# Designing a minibinder against an OmpA family protein

The target is an OmpA family protein from a candidate division NC10 bacterium.

Target sequence: MPLVVLLFCGGCAGTDFMTAEPVPTRAAQTGRESQARESTPPATRAQPGGGPSVEDRLEQMNQRLNQVDERVEGLAGSVSNAQKRADEASKKAETVDGRLTRLWKNRFSQSTASSLEVYFSPDSIELTDAAQTALVSVAKEMEEHPTLTVELGGYTDPRGATDYNYGLSQRRVDAVRKFLMDKGIQLARIQSASLGPITNSDIPDAKKRRVTLKLLVDRE

Starting binder sequence: MTLEELRELLRKLVSYFKNLSIYEEEDYIIIDKDGYSEGGRIKLELENGKITYYNQFYYMDEEDQEEFLDVMRVILKLIKEYNSDQ

All structures and binding effects described here are computed predictions that have not been tested by experiment.

Trial 1. If Lys12Glu and Leu78Gln were made in the starting binder, binding would probably be compromised. In this parent, Lys12 on helix 1 lies against target Val96 and Leu100 and forms a salt bridge with Asp97, while binder Leu78 on helix 2 meets target Leu103. The variant cannot be placed reliably on the target. Charge repulsion and a lost hydrophobic contact are both plausible causes, and neither mutation is kept.

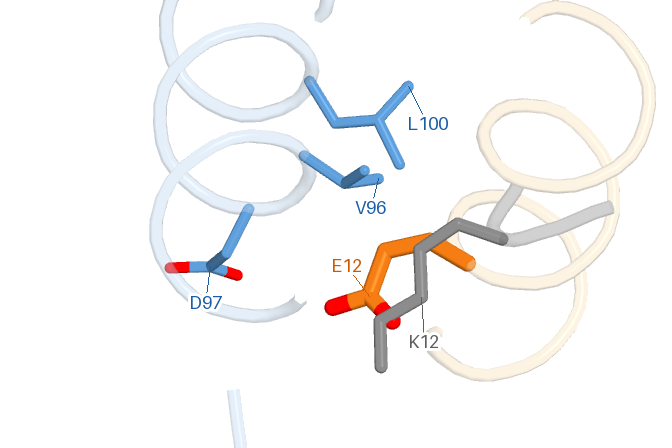
Lys12Glu beside target Val96, Asp97 and Leu100, with the old side chain gray, the new one orange and target residues blue. Dashes in these pictures mark polar contacts in a single prediction; only those that persist from model to model count as bonds in the text.

Trial 2. With Tyr54Phe in place, the binder is predicted to roughly match the parent. Tyr54, on strand 4, has no stable partner, whereas phenylalanine rests against target Arg177. Elsewhere, binder Tyr58 loses its packing against target Tyr166. The changes may offset each other, and the parent stays.

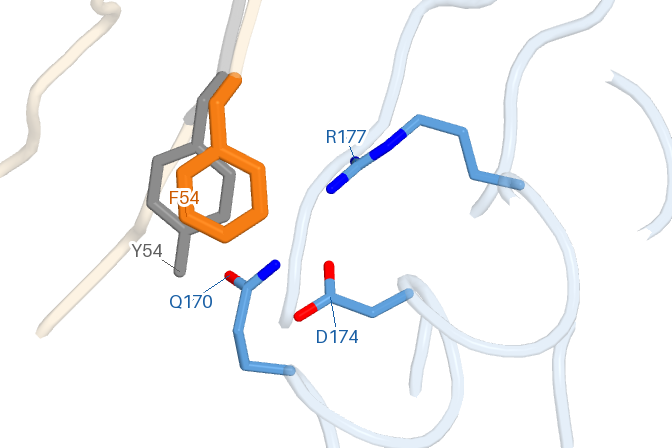
Tyr54Phe near target Gln170, Asp174 and Arg177.

Trial 3. The binder with Lys80Arg is predicted to be comparable to the parent. Lys80, on helix 2, makes no lasting contact, but the longer arginine reaches the backbone of target Ala188 and pairs with Asp218. Although some packing is also gained elsewhere, binder Tyr58 and Tyr59 lose their backbone hydrogen bonds to target Tyr166, which may cancel the benefit. Lys80 is retained.

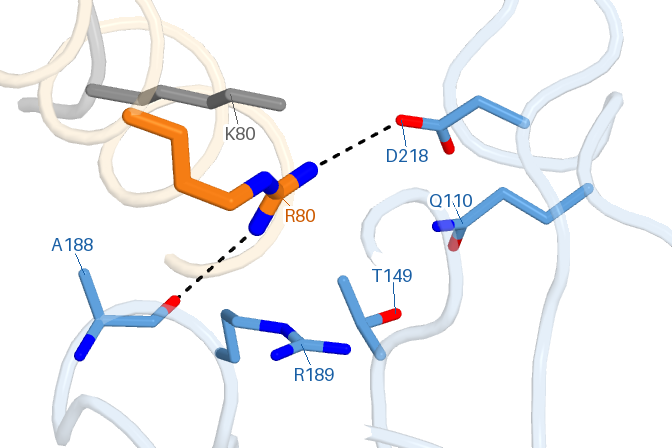
Lys80Arg with target Thr149, Ala188, Arg189 and Asp218.

Trial 4. In predicted binding, the variant with Gln56Ala and Leu76Phe is improved, and it becomes the parent. On strand 4, where Gln56 has no steady partner, alanine touches target Ala193 and forms backbone-to-backbone hydrogen bonds with Ser192 and Ser194. On helix 2, Leu76 reaches only target Gln191, while phenylalanine also covers Thr149, Ala188, Arg189 and Ile190. The binder shifts, and its Tyr53 gains hydrogen bonds to target Gln170 and Asp174. A small residue may let the strands pair while a broad ring fills the adjoining surface, but their contributions cannot be separated here.

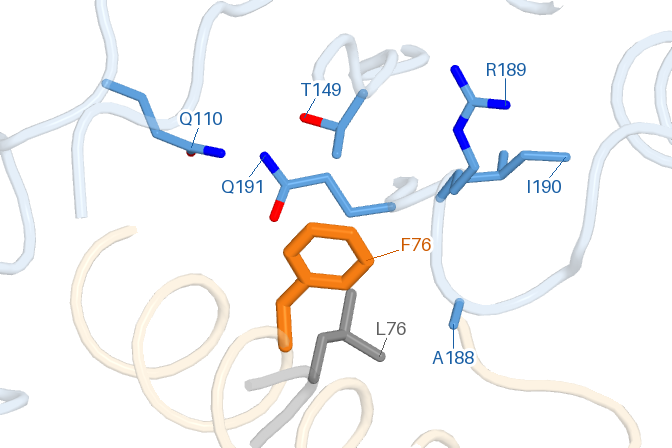
Leu76Phe among target Thr149, Ala188, Arg189, Ile190 and Gln191.

Trial 5. What Tyr58Lys and Phe76Ala are expected to do is reduce binding. In the parent, loop residue Tyr58 lies against target Ala193 and Leu195, with its backbone bonded to Tyr166 and Ser194, and binder Phe76 covers the patch around target Ile190. The variant yields no dependable bound structure. Removing either ring could be responsible, and the parent stands.

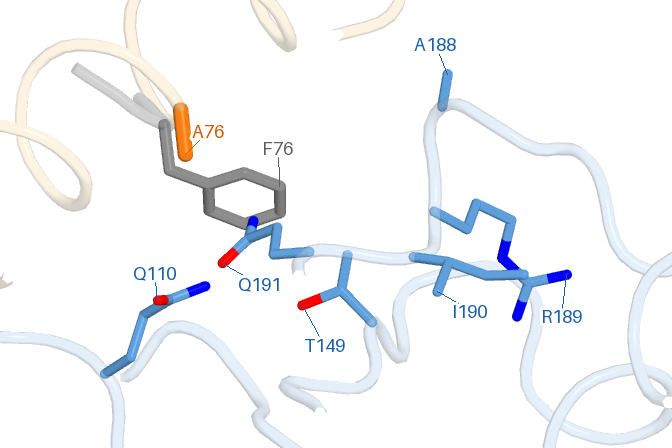
Phe76Ala with target Thr149 and Ala188 through Gln191.

Trial 6. If Glu81Ala were made, binding would probably be about the same. Glu81, on helix 2, forms a salt bridge with target Arg99, and alanine offers nothing in its place. The pair seems to contribute little, as is common when water competes for the charges. The mutation is not kept.

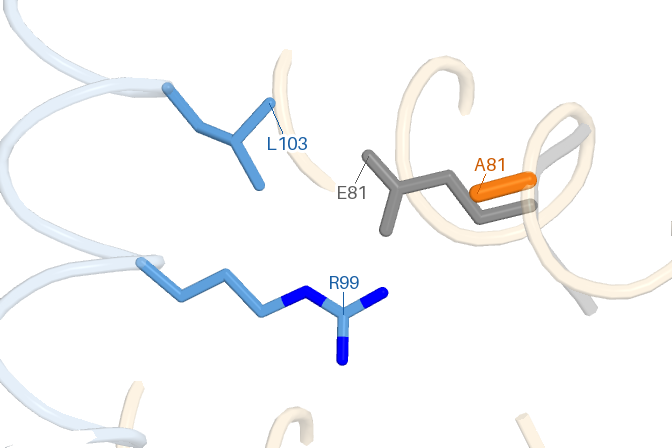
Glu81Ala near target Arg99 and Leu103.

Trial 7. With Gln65Lys in place, the binder is predicted to outperform the parent. Gln65, on helix 2, only grazes target Leu195, and lysine finds no consistent partner. Elsewhere, binder Phe57 trades packing against target Tyr166 for Gln170. These contacts do not clearly explain the gain, but Lys65 is carried forward.

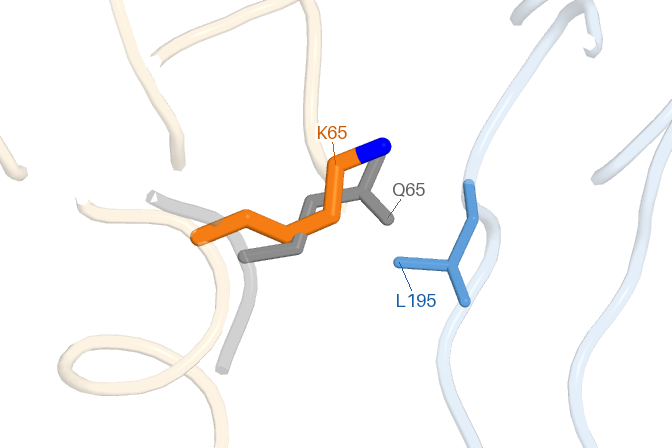
Gln65Lys near target Leu195.

Trial 8. The binder with Glu81Arg is expected to be comparable to the parent, which is retained. Reversing the charge removes the salt bridge to target Arg99, and binder Met60 loses a backbone hydrogen bond to target Tyr166. Since alanine and arginine are both tolerated, the charge at binder position 81 appears unimportant.

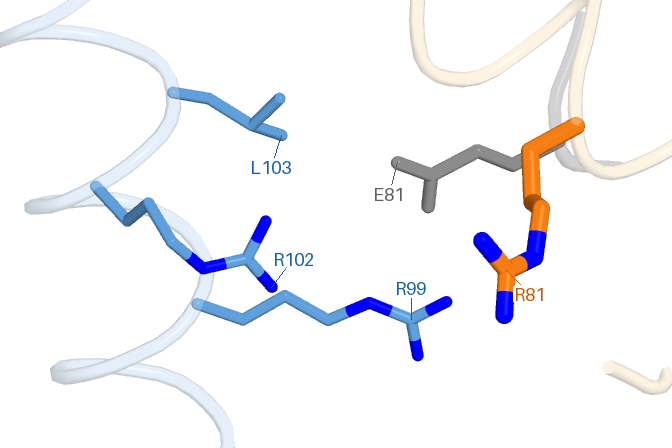
Glu81Arg with target Arg99, Arg102 and Leu103.

Trial 9. In modelled binding, the Tyr58Met variant is improved, and it becomes the parent. At this loop position both residues lie against target Leu195 and share a backbone hydrogen bond with Ser194. Flexible methionine may fit more comfortably than a rigid ring, although the unchanged contacts leave the reason open.

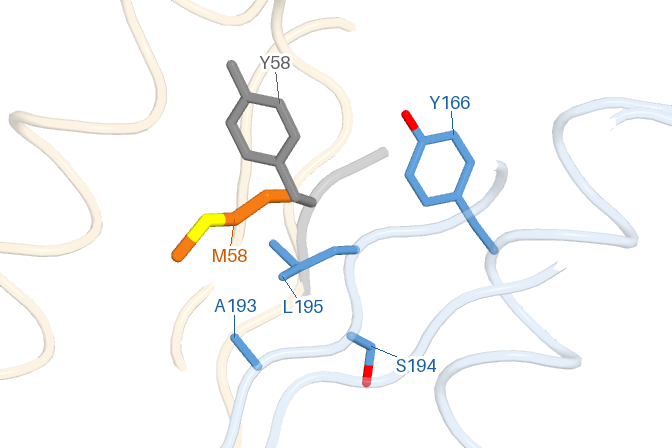
Tyr58Met beside target Tyr166, Ala193, Ser194 and Leu195.

Trial 10. What Ile51Val and Ala56Lys are predicted to do is reduce binding sharply. Both lie on strand 4. Valine loses the faint contact of Ile51 with target Leu187. Lysine gives up the backbone pairing of Ala56 with target Ser192 and Ser194, merely brushing the latter, and binder Tyr53 and Tyr54 lose hydrogen bonds too. A long side chain at 56 plausibly pushes the strands apart, though it is not tested alone. Both mutations are discarded.

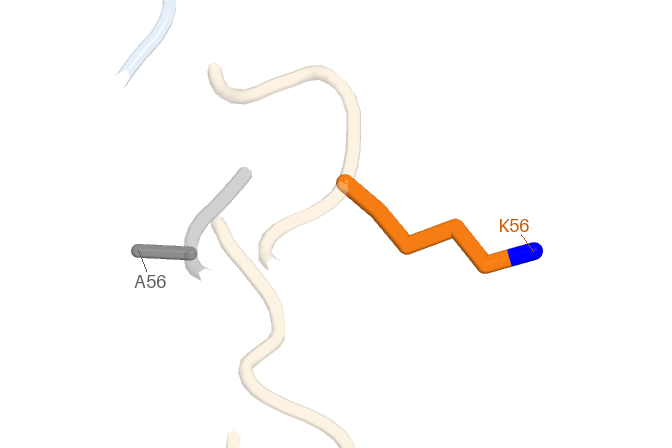
Ala56Lys, with the old binder laid onto the new pose and no target residue close enough to draw.

Trial 11. If Tyr54Phe and Tyr59Asn were made, binding would probably be greatly improved. Phe54 keeps the tyrosine's packing against target Gln191 and its backbone bond to Ser192, but loses the one to Arg177. In the binder's loop, Asn59 preserves contact with target Tyr166 and adds a hydrogen bond to Asp163, a natural partner for an amide. Binder Lys65 also gains a bond to target Tyr166. The neutral result of trial 2 points toward Asn59, but the pose has since shifted, so the credit is uncertain. Both mutations enter the parent.

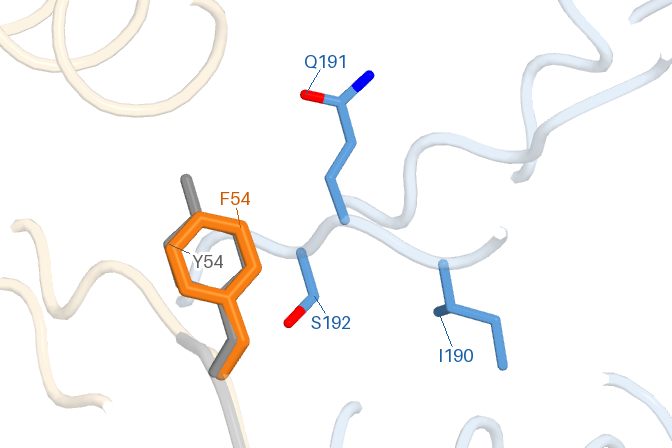
Tyr54Phe beside target Ile190, Gln191 and Ser192.

Trial 12. With Met72Ala in place, the binder is predicted to underperform the parent by a wide margin. Met72 extends from helix 2 to target Glu151, Gln191 and Ser192, and alanine holds none of these contacts. Shortening the side chain probably leaves a gap beside the paired strands, so methionine stays.

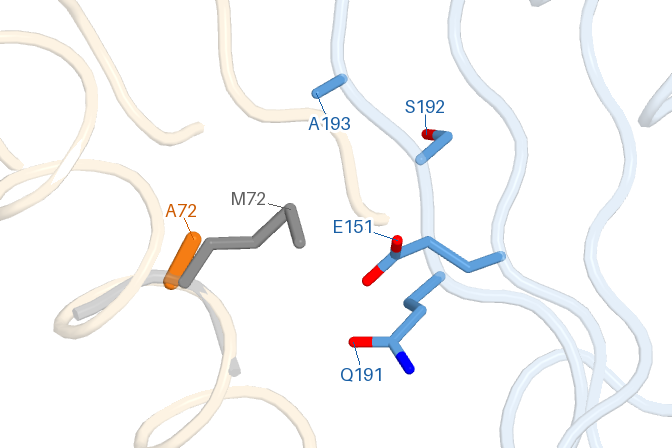
Met72Ala with target Glu151, Gln191, Ser192 and Ala193.

Trial 13. The binder with Arg73Leu is modelled as comparable to the parent. Arg73, on helix 2, forms a salt bridge with target Glu151, whereas leucine leans against target Arg107 and Phe108. New nonpolar packing may compensate for the lost charge pair. The parent keeps Arg73.

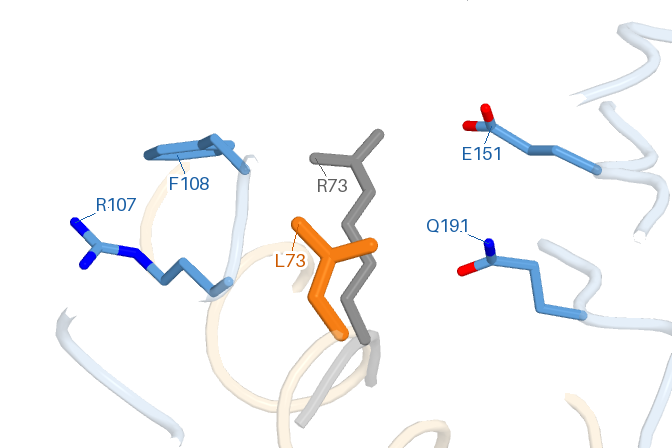
Arg73Leu among target Arg107, Phe108, Glu151 and Gln191.

Trial 14. In predicted binding, the Tyr53Phe variant is impaired. The ring on strand 4 still rests against target Arg177, but without its hydroxyl it cannot hydrogen-bond to Gln170 and Asp174. A new bond from binder Asn55 to target Gln170 apparently fails to make up the loss. This polar patch seems to favor tyrosine, which is retained.

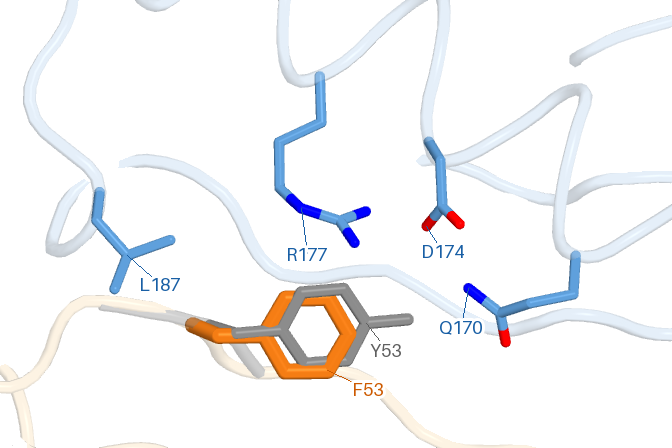
Tyr53Phe near target Gln170, Asp174, Arg177 and Leu187.

Trial 15. What Phe17Pro is expected to do is reduce binding. Phe17, in the loop after helix 1, meets target Trp104, and proline loses this aromatic contact. Proline also restricts the backbone and could disturb the loop. The mutation is dropped.

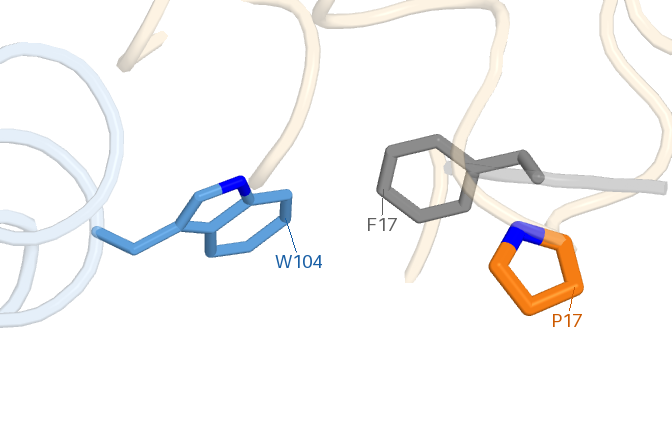
Phe17Pro beside target Trp104.

Trial 16. If Phe76Trp were made, binding would probably be compromised. Tryptophan keeps most of the phenylalanine's partners but loses target Ala188. Despite some new contacts elsewhere, binder Ile51 leaves target Leu187, and binder Tyr53 loses its bonds to target Gln170 and Asp174. The larger ring may unsettle the binder's strand 4, and Phe76 stays.

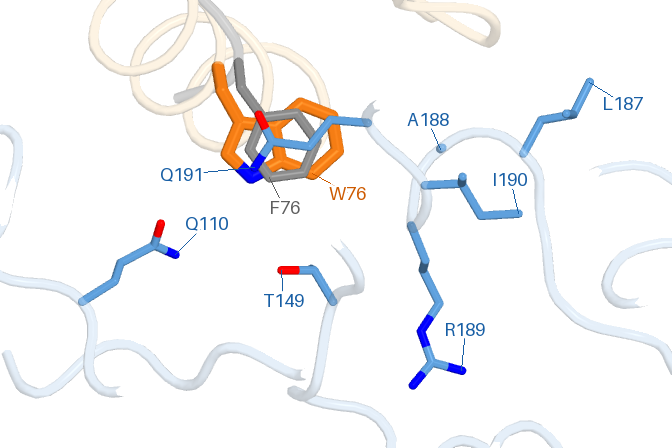
Phe76Trp with target Thr149 and Leu187 through Gln191.

Trial 17. With Lys12Arg in place, the binder is expected to match the parent. Arginine reproduces both the packing against target Val96 and Leu100 and the salt bridge to Asp97. Either long, positive side chain seems to suit this site, and Lys12 is retained.

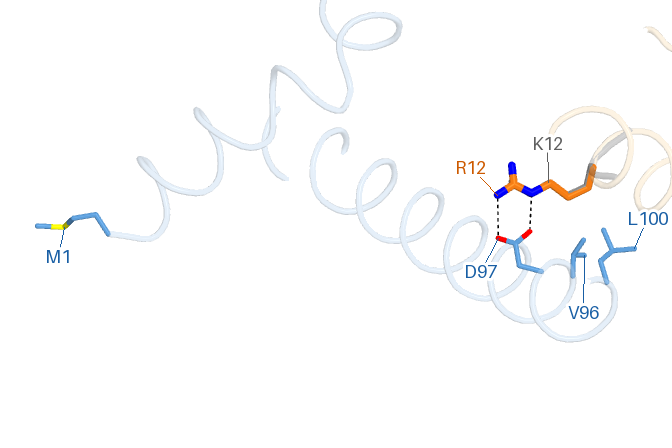
Lys12Arg beside target Val96, Asp97 and Leu100.

Trial 18. The binder with Phe76Ala alone is predicted to be weaker than the parent, which stands. Of the broad patch covered by phenylalanine, alanine only skims target Gln191, and binder Ile51, Met58 and Asn83 also lose packing. Together with trial 16, this suggests a preferred size, with alanine too small and tryptophan too large.

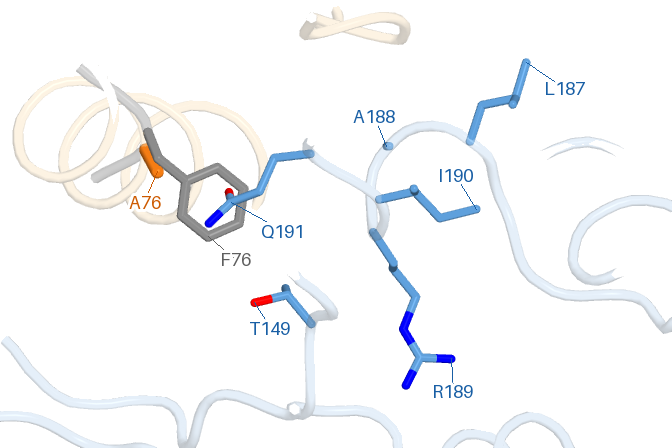
Phe76Ala near target Thr149 and Leu187 through Gln191.

The best design overall comes from trial 11. It carries Tyr54Phe, Gln56Ala, Tyr58Met, Tyr59Asn, Gln65Lys and Leu76Phe, has a confidently modelled interface, and is predicted to bind far better than the starting binder.

Final binder sequence: MTLEELRELLRKLVSYFKNLSIYEEEDYIIIDKDGYSEGGRIKLELENGKITYFNAFMNMDEEDKEEFLDVMRVIFKLIKEYNSDQ

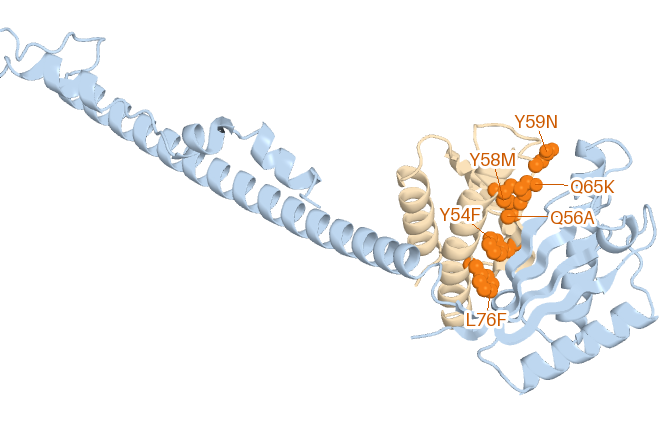
The final complex, with the target pale blue, the binder pale orange and side chains that differ from the start as orange spheres.

The predictions favor a binder that pairs its strand 4 backbone with target Ser192 to Ser194 and packs closely around that pairing. Small alanine at binder position 56 suits this arrangement, while the hydroxyl of Tyr53 serves target Gln170 and Asp174. On helix 2, the favored residues are a long, nonpolar methionine at 72 and phenylalanine at 76, both reaching target Gln191. Methionine at 58 and lysine at 65 help for less evident reasons, and Phe54 and Asn59 are favored as a pair.

Against the target's helical face, the predictions favor an aromatic residue at binder position 17 for target Trp104 and, less certainly, a long positive side chain at 12 and a hydrophobic one at 78. Binder positions 73, 80 and 81 tolerate the substitutions tried, so gaining or losing a salt bridge there appears to matter little. The changes to avoid are truncating 72 or 76, enlarging 76 to tryptophan, removing the hydroxyl at 53, placing proline at 17 and, probably, putting a long charged side chain at 56.